# Editing a nanobody against elongation factor P

The target is bacterial elongation factor P.

Target sequence: MYEVGQLKKGMKVQIDGEPYLITDYEFAKPGKGQAIYRMRMKNLITGSNLDRSYRSGDKFDAADTVSKAMEFLYVDGHHFCFMDPDTFENYLAEDEVMGDKKYYLMPNMKVDVLLFGERIIDVQLPPFVVLKIVQSDPGVRGDTATNVTKPAKLENGLEVQVPLFINEGEWIKVDTRTSEYVERVKR

Starting nanobody (both chains are numbered sequentially): QVQLQESGGGLVQPGGSLRLSCAASGDFFSIYRVGWYRQAPGHQRELVAVKLSDDRTGYTESVKGRFTISRDNARKMVYLQMNSLKPEDTAVYYCNAIQYLRRGGSYRVYNYWGQGTQVTVSS

Predicted starting complex, target first:
Amino acid sequence: MYEVGQLKKGMKVQIDGEPYLITDYEFAKPGKGQAIYRMRMKNLITGSNLDRSYRSGDKFDAADTVSKAMEFLYVDGHHFCFMDPDTFENYLAEDEVMGDKKYYLMPNMKVDVLLFGERIIDVQLPPFVVLKIVQSDPGVRGDTATNVTKPAKLENGLEVQVPLFINEGEWIKVDTRTSEYVERVKR
Amino acid sequence: QVQLQESGGGLVQPGGSLRLSCAASGDFFSIYRVGWYRQAPGHQRELVAVKLSDDRTGYTESVKGRFTISRDNARKMVYLQMNSLKPEDTAVYYCNAIQYLRRGGSYRVYNYWGQGTQVTVSS
Repeated sequence: MYEVGQLKKGMKVQIDGEPYLITDYEFAKPGKGQAIYRMRMKNLITGSNLDRSYRSGDKFDAADTVSKAMEFLYVDGHHFCFMDPDTFENYLAEDEVMGDKKYYLMPNMKVDVLLFGERIIDVQLPPFVVLKIVQSDPGVRGDTATNVTKPAKLENGLEVQVPLFINEGEWIKVDTRTSEYVERVKR
Repeated sequence: QVQLQESGGGLVQPGGSLRLSCAASGDFFSIYRVGWYRQAPGHQRELVAVKLSDDRTGYTESVKGRFTISRDNARKMVYLQMNSLKPEDTAVYYCNAIQYLRRGGSYRVYNYWGQGTQVTVSS
């Protein structure tokens, strides 16, 4: 439990049961009026920004979050199951938390999860994965001189742009954060 | 694809031992994780023991030193040796297996459960 005057940038608080990170904090005392605390906050579940003002005496619960390494096990409907490698306990992430990250999940992949209580609220993938190109036409340079790359379909179903010299059947390193080609990998 | 059937449950006195067996039928190849869970009346199903294909094992704290999970791939069997049984171990025990299969350009994951076998430790 914090009073508003104890808050500072980088602290995590609950608002209506959801975890927020304080990203900016401003104090103002106009004349004889009460002190006003203006805070910019980021919802750690949705990523949405919130800008609110509070007064002296307003109170906040701490939002205790834990980052933990886990191993991906399986998907069950809209839930993604991860195993704590130390306890072997299972934790579920909802489809909304995973978003496009779900396309990079591989059996036994090690990831970092952000827990709020027992709830997974964020998953951080390894920055790079190696994937096989399953379809890509030969490079063409003719009248498309403005295109120095070409599409390549990967084994996980995603499509990325690759240099013209990359061929179908080759392995490439992909940045899981940008979904962009990084380099060719020998296999 | 894989069907699991437990056996070996029953009534035992405190301090006794039981060995649960889990027979797998179908394709036992590519099973990554085998495990035992238990569920007492009025409680949620809880993990008891797990064995991964790379031989890592784990046990819930209340059974460490008393229970041993093992796997026989040739016979397609998973076992749980339960020693020094306590009334708190009374539950329905379920066998679990997670299978990873590669199909085309992607992996598929299958999670199989048995139907359960009752273990009762008399008070």

All structures and outcomes here are computed, not measured, and real binding may differ.

## 1. Arginine 102 to lysine

The starting design is our first reference. The model cannot place it reliably on the target, so its contacts are unknown. Introduced into the binder's CDR3, arginine 102 to lysine leaves predicted affinity about the same. The edit conserves positive charge, the placement stays uncertain, and the reference stands.

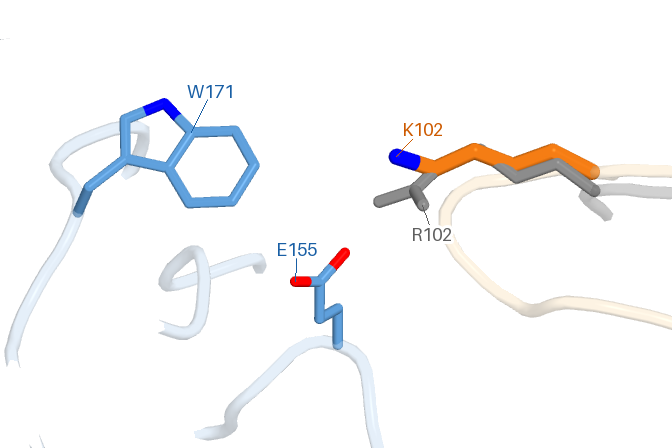
Arginine 102 to lysine, with target Glu155 and Trp171; close-ups show the old side chain in gray, the new in orange and target residues in blue. Only one of the repeated predictions is pictured each time, with dashes for its possible hydrogen bonds; the discussion ignores those that don't recur across predictions.

## 2. Leucine 52 to tyrosine and tyrosine 107 to arginine

These edits enlarge a CDR2 side chain and replace a CDR3 ring with a charge, at positions with no established contacts. Against the reference, the variant is predicted to be worse. It has no dependable placement to explain why, and both edits are dropped.

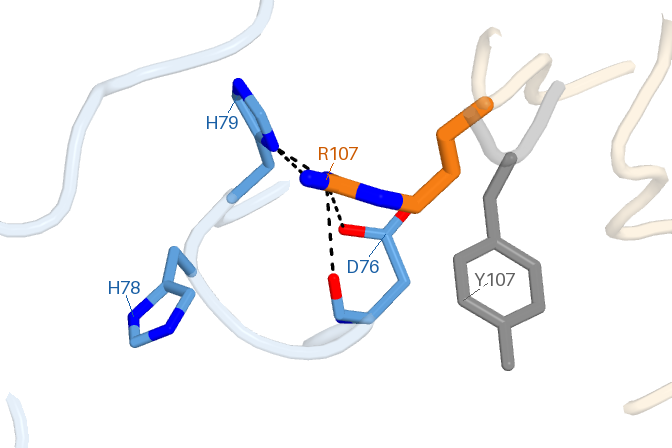
Tyrosine 107 to arginine, with target Asp76, His78 and His79, the old binder overlaid on the new pose.

## 3. Tyrosine 100 to threonine

A large CDR3 ring, its partners unknown, becomes a short, branched side chain. Computationally, this binder compares unfavorably with the reference. No trustworthy contacts emerge to account for that, and Tyr100 stays.

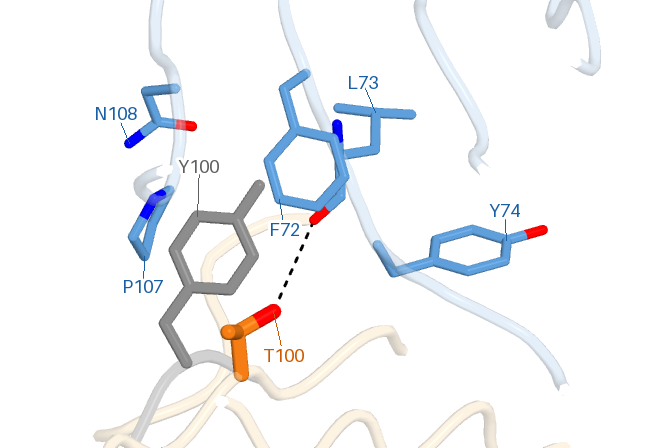
Tyrosine 100 to threonine, with target Phe72, Leu73, Tyr74, Pro107 and Asn108.

## 4. Glycine 58 to asparagine

This edit adds a polar side chain in CDR2, where contacts are also unresolved. The variant's predicted grip is looser than before. Asparagine allows fewer backbone shapes than glycine, which might matter, but the complex is too uncertain to tell. Gly58 stays.

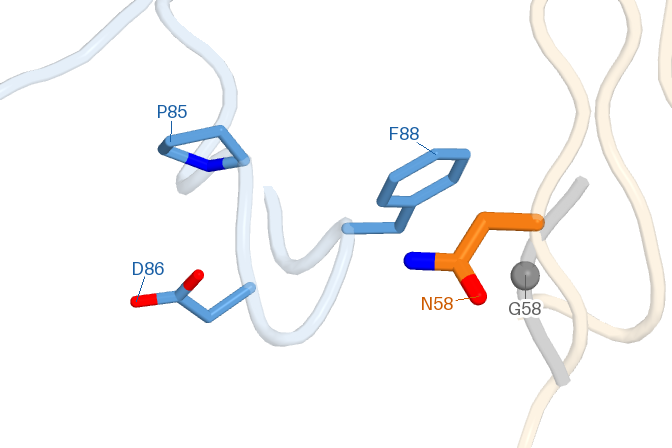
Glycine 58 to asparagine, with target Pro85, Asp86 and Phe88.

## 5. Arginine 33 to lysine and arginine 102 to leucine

The binder's Arg33 in CDR1 and Arg102 in CDR3 have no assigned partners. Replacing them together seems to hurt predicted binding. Without a credible structure, neither edit can be singled out, and both are discarded.

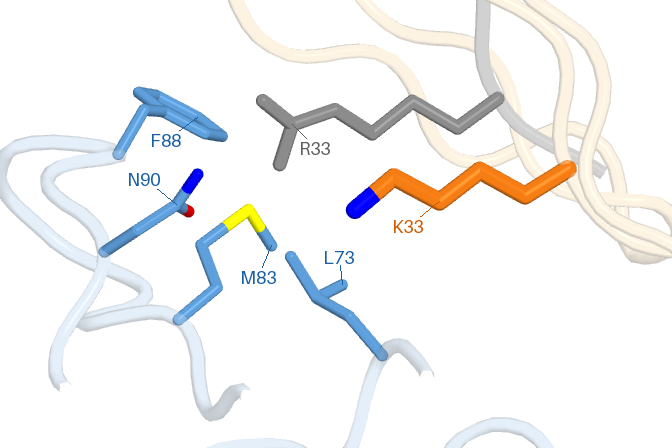
Arginine 33 to lysine, with target Leu73, Met83, Phe88 and Asn90.

## 6. Serine 106 to aspartate

This edit puts a negative charge in CDR3, replacing a serine whose contacts are unknown. The resulting affinity is predicted to be compromised. The binder's position remains unsettled, leaving the loss unexplained, and Ser106 is retained.

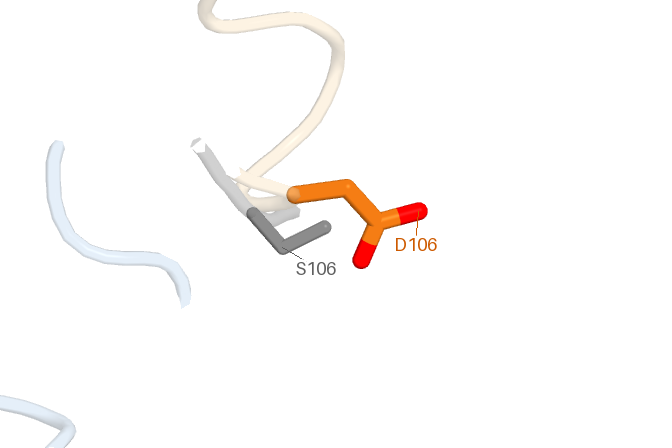
Serine 106 to aspartate, the old binder overlaid on the new pose, with no target residue near enough to draw.

## 7. Valine 109 to glycine

Here CDR3 loses a branched side chain with no known partner. Set against the reference, the variant is predicted to be far better, and it becomes the new reference.

The binder now has a credible placement, with its Gly109 just brushing target Leu73, Tyr74 and Pro107. Such light contact is unlikely to supply much binding itself. More probably, removing the side chain lets the loop bend or approach closely enough for other residues to engage.

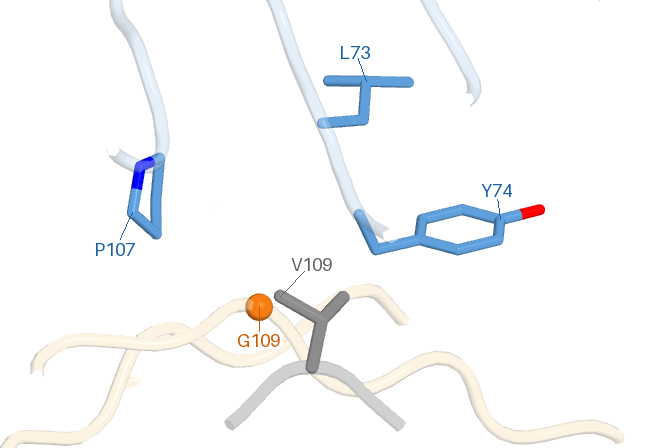
Valine 109 to glycine, with target Leu73, Tyr74 and Pro107.

## 8. Glycine 105 to tyrosine and tyrosine 107 to valine

In CDR3, Gly105 grazes target Val134 and Glu155, while Tyr107 rests on target Met106 and Pro107. With both edits, the binder's computed binding compares very unfavorably with the reference.

Tyr105 lies against target Val134, Glu155 and Asn156, but Val107 reaches only Pro107. Binder Leu47 also leaves target Glu89, and binder Asn111 loses its hydrogen bond to target Tyr74. Either edit could be responsible, so neither is kept.

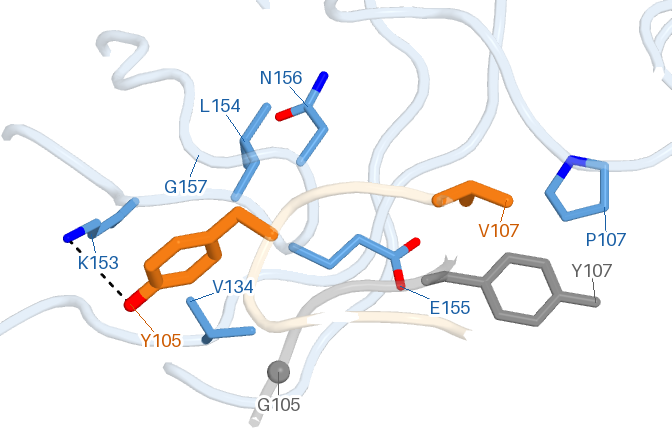
Glycine 105 to tyrosine and tyrosine 107 to valine, with target Pro107, Val134 and Lys153 through Gly157, the old binder overlaid on the new pose.

## 9. Tyrosine 100 to valine

The binder's Tyr100 now sits against target Pro107 and Asn108. The valine variant's modelled hold is looser than the reference's, so it is set aside.

Val100 contacts target Tyr74 instead, and the binder shifts. It gains a contact with target Leu73 and backbone hydrogen bonds to Val75, but loses contacts with Met83, Phe88 and Glu89. A short side chain may be unable to fill this spot without drawing the binder off its other supports.

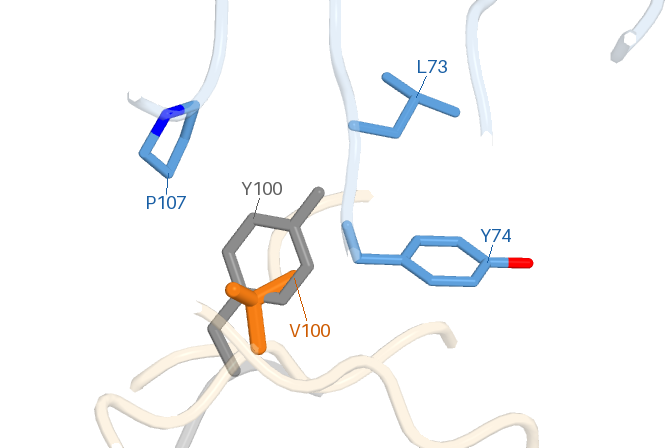
Tyrosine 100 to valine, with target Leu73, Tyr74 and Pro107, the old binder overlaid on the new pose.

## 10. Tyrosine 100 to histidine and glycine 105 to asparagine

These CDR3 edits replace the ring beside target Pro107 and Asn108 and the glycine skimming target Val134 and Glu155. Together they seem to help predicted binding, and the variant becomes the reference.

His100 keeps the Pro107 contact and hydrogen-bonds to target Asn108 and the backbone of Leu73. Binder Tyr32 also settles against Leu73, while Asn105 stays as peripheral as the glycine. Histidine's compact ring, with two nitrogens available for hydrogen bonding, plausibly suits this partly polar spot, though the paired edits prevent assigning credit.

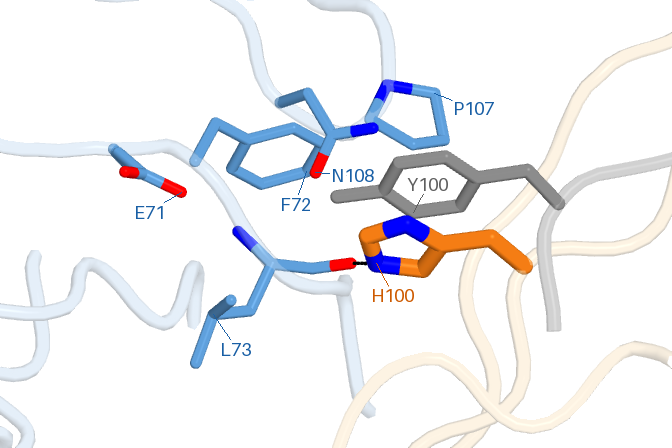
Tyrosine 100 to histidine, with target Glu71, Phe72, Leu73, Pro107 and Asn108.

## 11. Histidine 100 to threonine

The binder's His100 links target Leu73, Pro107 and Asn108. Threonine in its place gives a severely compromised predicted affinity, and histidine stays.

Like valine, Thr100 contacts target Tyr74 instead. New contacts appear elsewhere, including hydrogen bonds to target Asn108 and Glu155, but binder Arg33, Leu47 and Arg56 lose their packing against target Met83, Glu89 and Phe88. Since tyrosine also outperforms these short residues, a ring's reach and shape probably matter more than polarity alone.

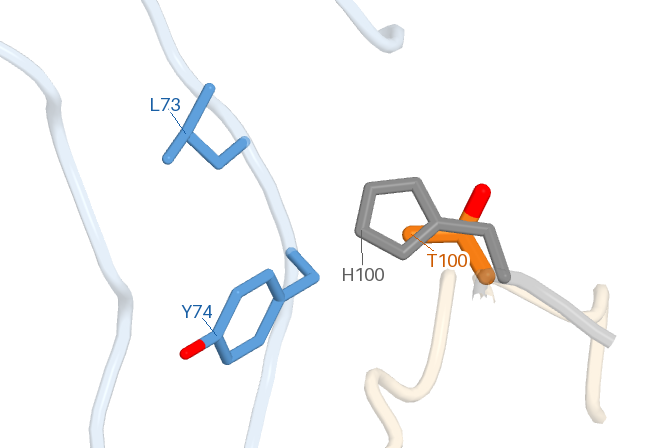
Histidine 100 to threonine, with target Leu73 and Tyr74, the old binder overlaid on the new pose.

## 12. Threonine 57 to serine

Thr57 in CDR2 makes only glancing contact with target Phe88. Relative to the reference, serine is predicted to be equivalent. It keeps the same faint contact, suggesting that threonine's methyl group contributes little. The reference is unchanged.

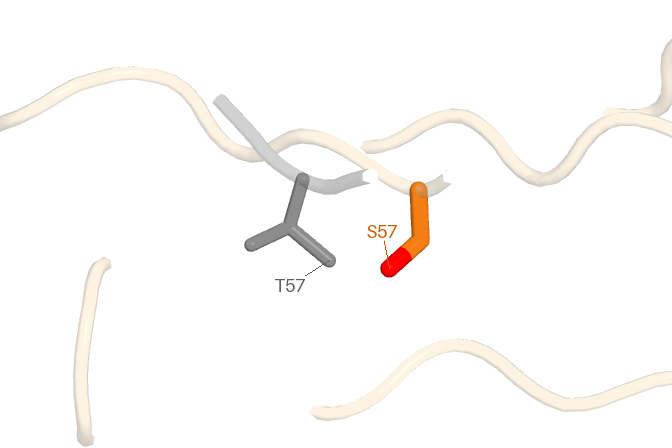
Threonine 57 to serine, with no target residue near enough to draw.

## 13. Arginine 33 to tyrosine and asparagine 105 to glycine

Arg33 in CDR1 lies along target Met83 and hydrogen-bonds to Asn90 and the backbone of Phe88. Asn105 in CDR3 skims target Val134 and Glu155. In the computation, the doubly edited binder fares far worse than the reference and is not adopted.

Tyr33 contacts target Leu73 and Met83 but makes neither hydrogen bond, while Gly105 brushes target Tyr103 and Glu155 through Gly157. Losing arginine's long, flexible hydrogen-bond donor is the likelier cause, although this variant does not isolate it.

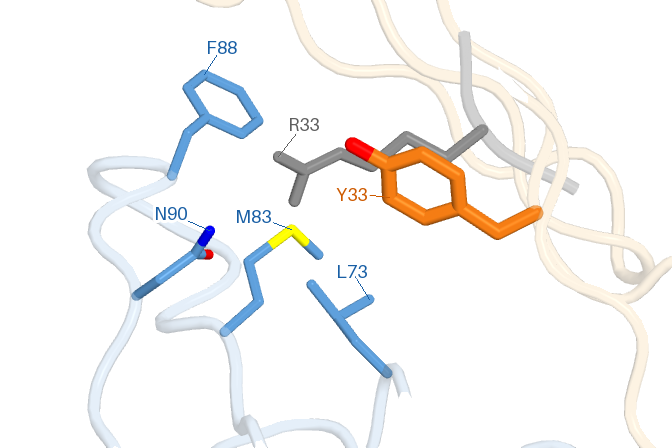
Arginine 33 to tyrosine, with target Leu73, Met83, Phe88 and Asn90.

## 14. Arginine 33 to tyrosine and serine 106 to leucine

This variant replaces the same arginine, which engages target Met83, Phe88 and Asn90, along with CDR3's Ser106, which has no stable partner. Its expected grip is much looser, and both edits are dropped.

Tyr33 again lacks the hydrogen bonds. Leu106 meets target Lys102 and Tyr103, and the loop gains contacts with Glu155 and Gly157, but binder Leu47, Leu52 and Arg56 lose packing on the target's Phe88 and Glu89. The added loop contacts apparently cannot make up for these losses.

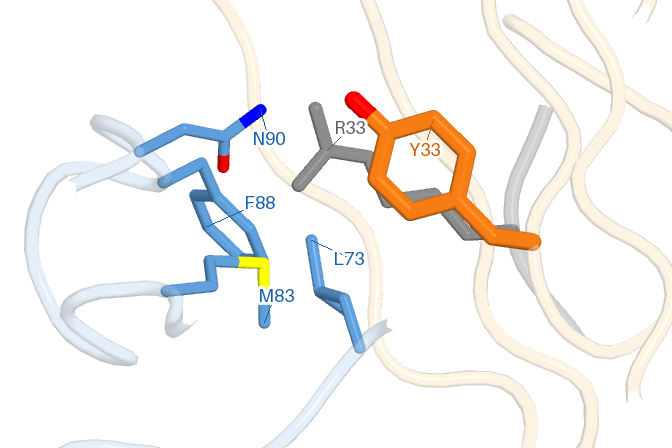
Arginine 33 to tyrosine, with target Leu73, Met83, Phe88 and Asn90.

## 15. Arginine 102 to lysine and serine 106 to leucine

Neither of these CDR3 residues touches the target consistently in the reference. Editing both appears to hurt predicted binding badly, so the reference stands.

The binder's Lys102 hydrogen-bonds to the backbone of target Glu155, and Leu106 meets the target's own Lys102. Despite further gains, binder Arg33 loses target Met83, and binder Leu47 loses Phe88 and Glu89. Leucine may pull the loop toward a competing surface. Lysine alone looks neutral in the first variant, but that uncertain complex cannot clear it here.

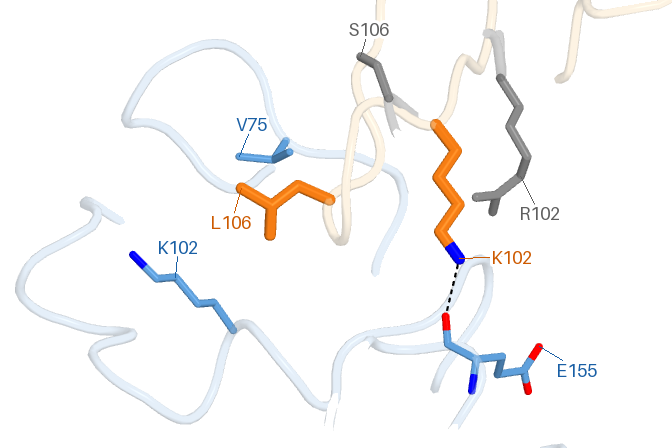
Arginine 102 to lysine and serine 106 to leucine, with target Val75, Lys102 and Glu155, the old binder overlaid on the new pose.

## 16. Arginine 56 to tyrosine

Arg56 in CDR2 forms a salt bridge with target Glu71 and leans on Phe88. Introducing tyrosine sharply compromises predicted affinity, and the model can no longer place the binder reliably. A neutral ring cannot replace the charge pairing, which probably helps orient the binder. Arg56 stays.

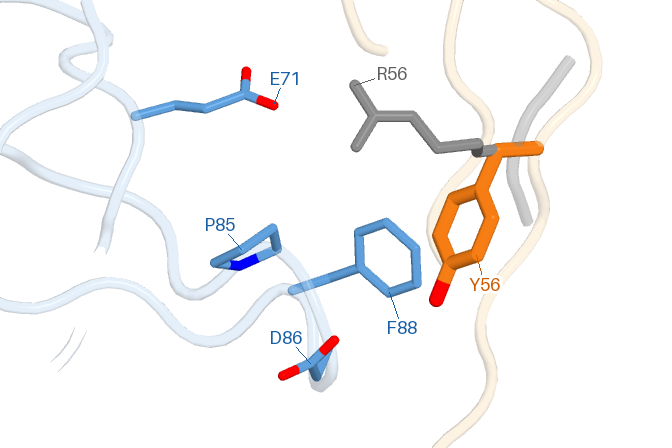
Arginine 56 to tyrosine, with target Glu71, Pro85, Asp86 and Phe88, the variant overlaid on the earlier design's pose.

## 17. Valine 50 to tyrosine

Val50 in CDR2 nestles against target Phe88. Compared with the reference, tyrosine is predicted to be far worse, and the placement again becomes uncertain. The larger ring likely crowds a space that valine already fills, so Val50 is retained.

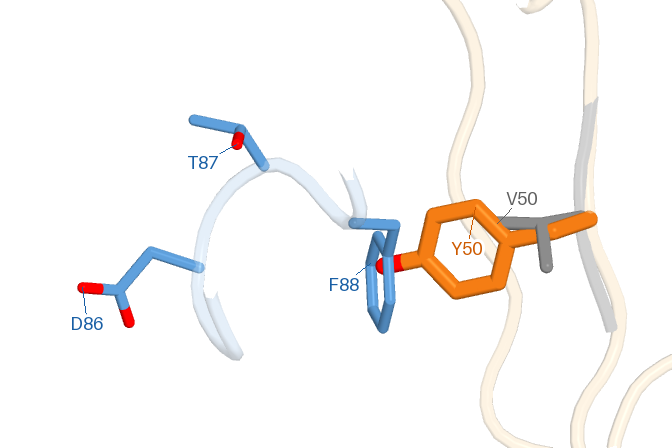
Valine 50 to tyrosine, with target Asp86, Thr87 and Phe88, the variant overlaid on the earlier design's pose.

## 18. Asparagine 105 to tryptophan

Asn105 in CDR3 lightly touches target Val134 and Glu155. Computationally, the binder carrying tryptophan compares unfavorably with the reference, and the edit is not kept. Trp105 presses against target Glu155 and Asn156, so the loss is not explained by a lack of contact. These polar loop residues may offer little reward for a large hydrophobic ring.

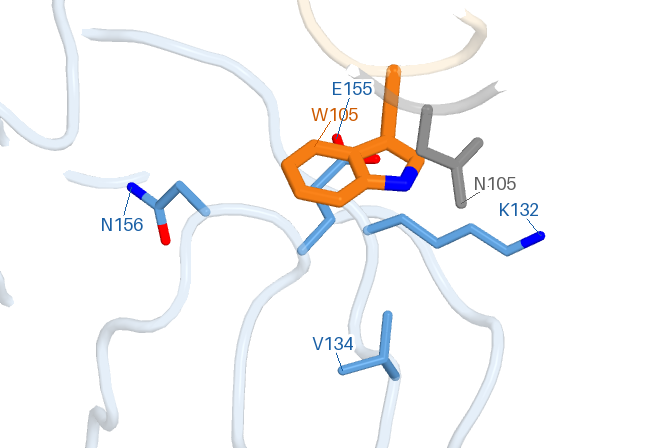
Asparagine 105 to tryptophan, with target Lys132, Val134, Glu155 and Asn156.

## The resulting design

The best design is variant 10, carrying valine 109 to glycine, tyrosine 100 to histidine and glycine 105 to asparagine. It is predicted to bind far better than the start, with moderate confidence in its interface.

Final sequence: QVQLQESGGGLVQPGGSLRLSCAASGDFFSIYRVGWYRQAPGHQRELVAVKLSDDRTGYTESVKGRFTISRDNARKMVYLQMNSLKPEDTAVYYCNAIQHLRRGNSYRGYNYWGQGTQVTVSS

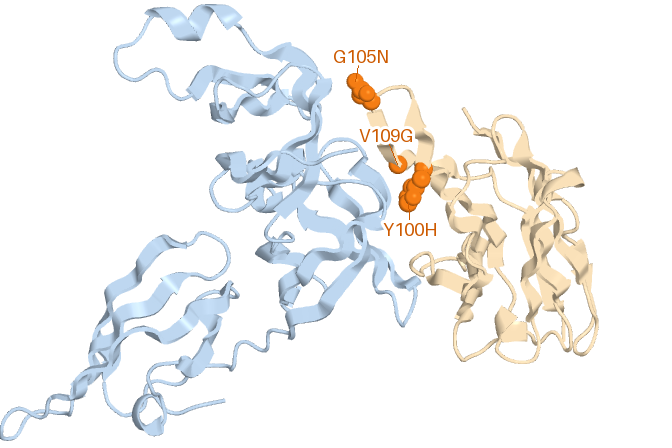
The final complex, with the target pale blue, the binder pale orange and side chains that differ from the start as orange spheres.

## What this target wants from a binder

The predictions favor covering two patches together. Around target Met83 and Phe88, they favor modest hydrophobic side chains: binder Leu47, Val50 and Leu52. Two binder arginines add polar anchors, Arg33 donating hydrogen bonds to target Asn90 and the Phe88 backbone, and Arg56 pairing with target Glu71. Framework Tyr37 also bonds to target Asn90.

Around target Leu73, Tyr74, Pro107 and Asn108, they favor glycine at binder position 109, a ring at 100, with histidine adding hydrogen bonds, and probably tyrosine at 107. Binder Tyr32, Ile98 and Asn111 support this patch in the model, though no variant tests them.

The predictions argue against short branched residues at binder position 100, tyrosine at 50 or 56, and bulk at 105. Tyrosine at 33 and leucine at 106 are also suspect, though tried only alongside other edits. Above all, they disfavor gaining peripheral contacts near target Glu155 at the expense of those on Met83, Phe88 and Glu89.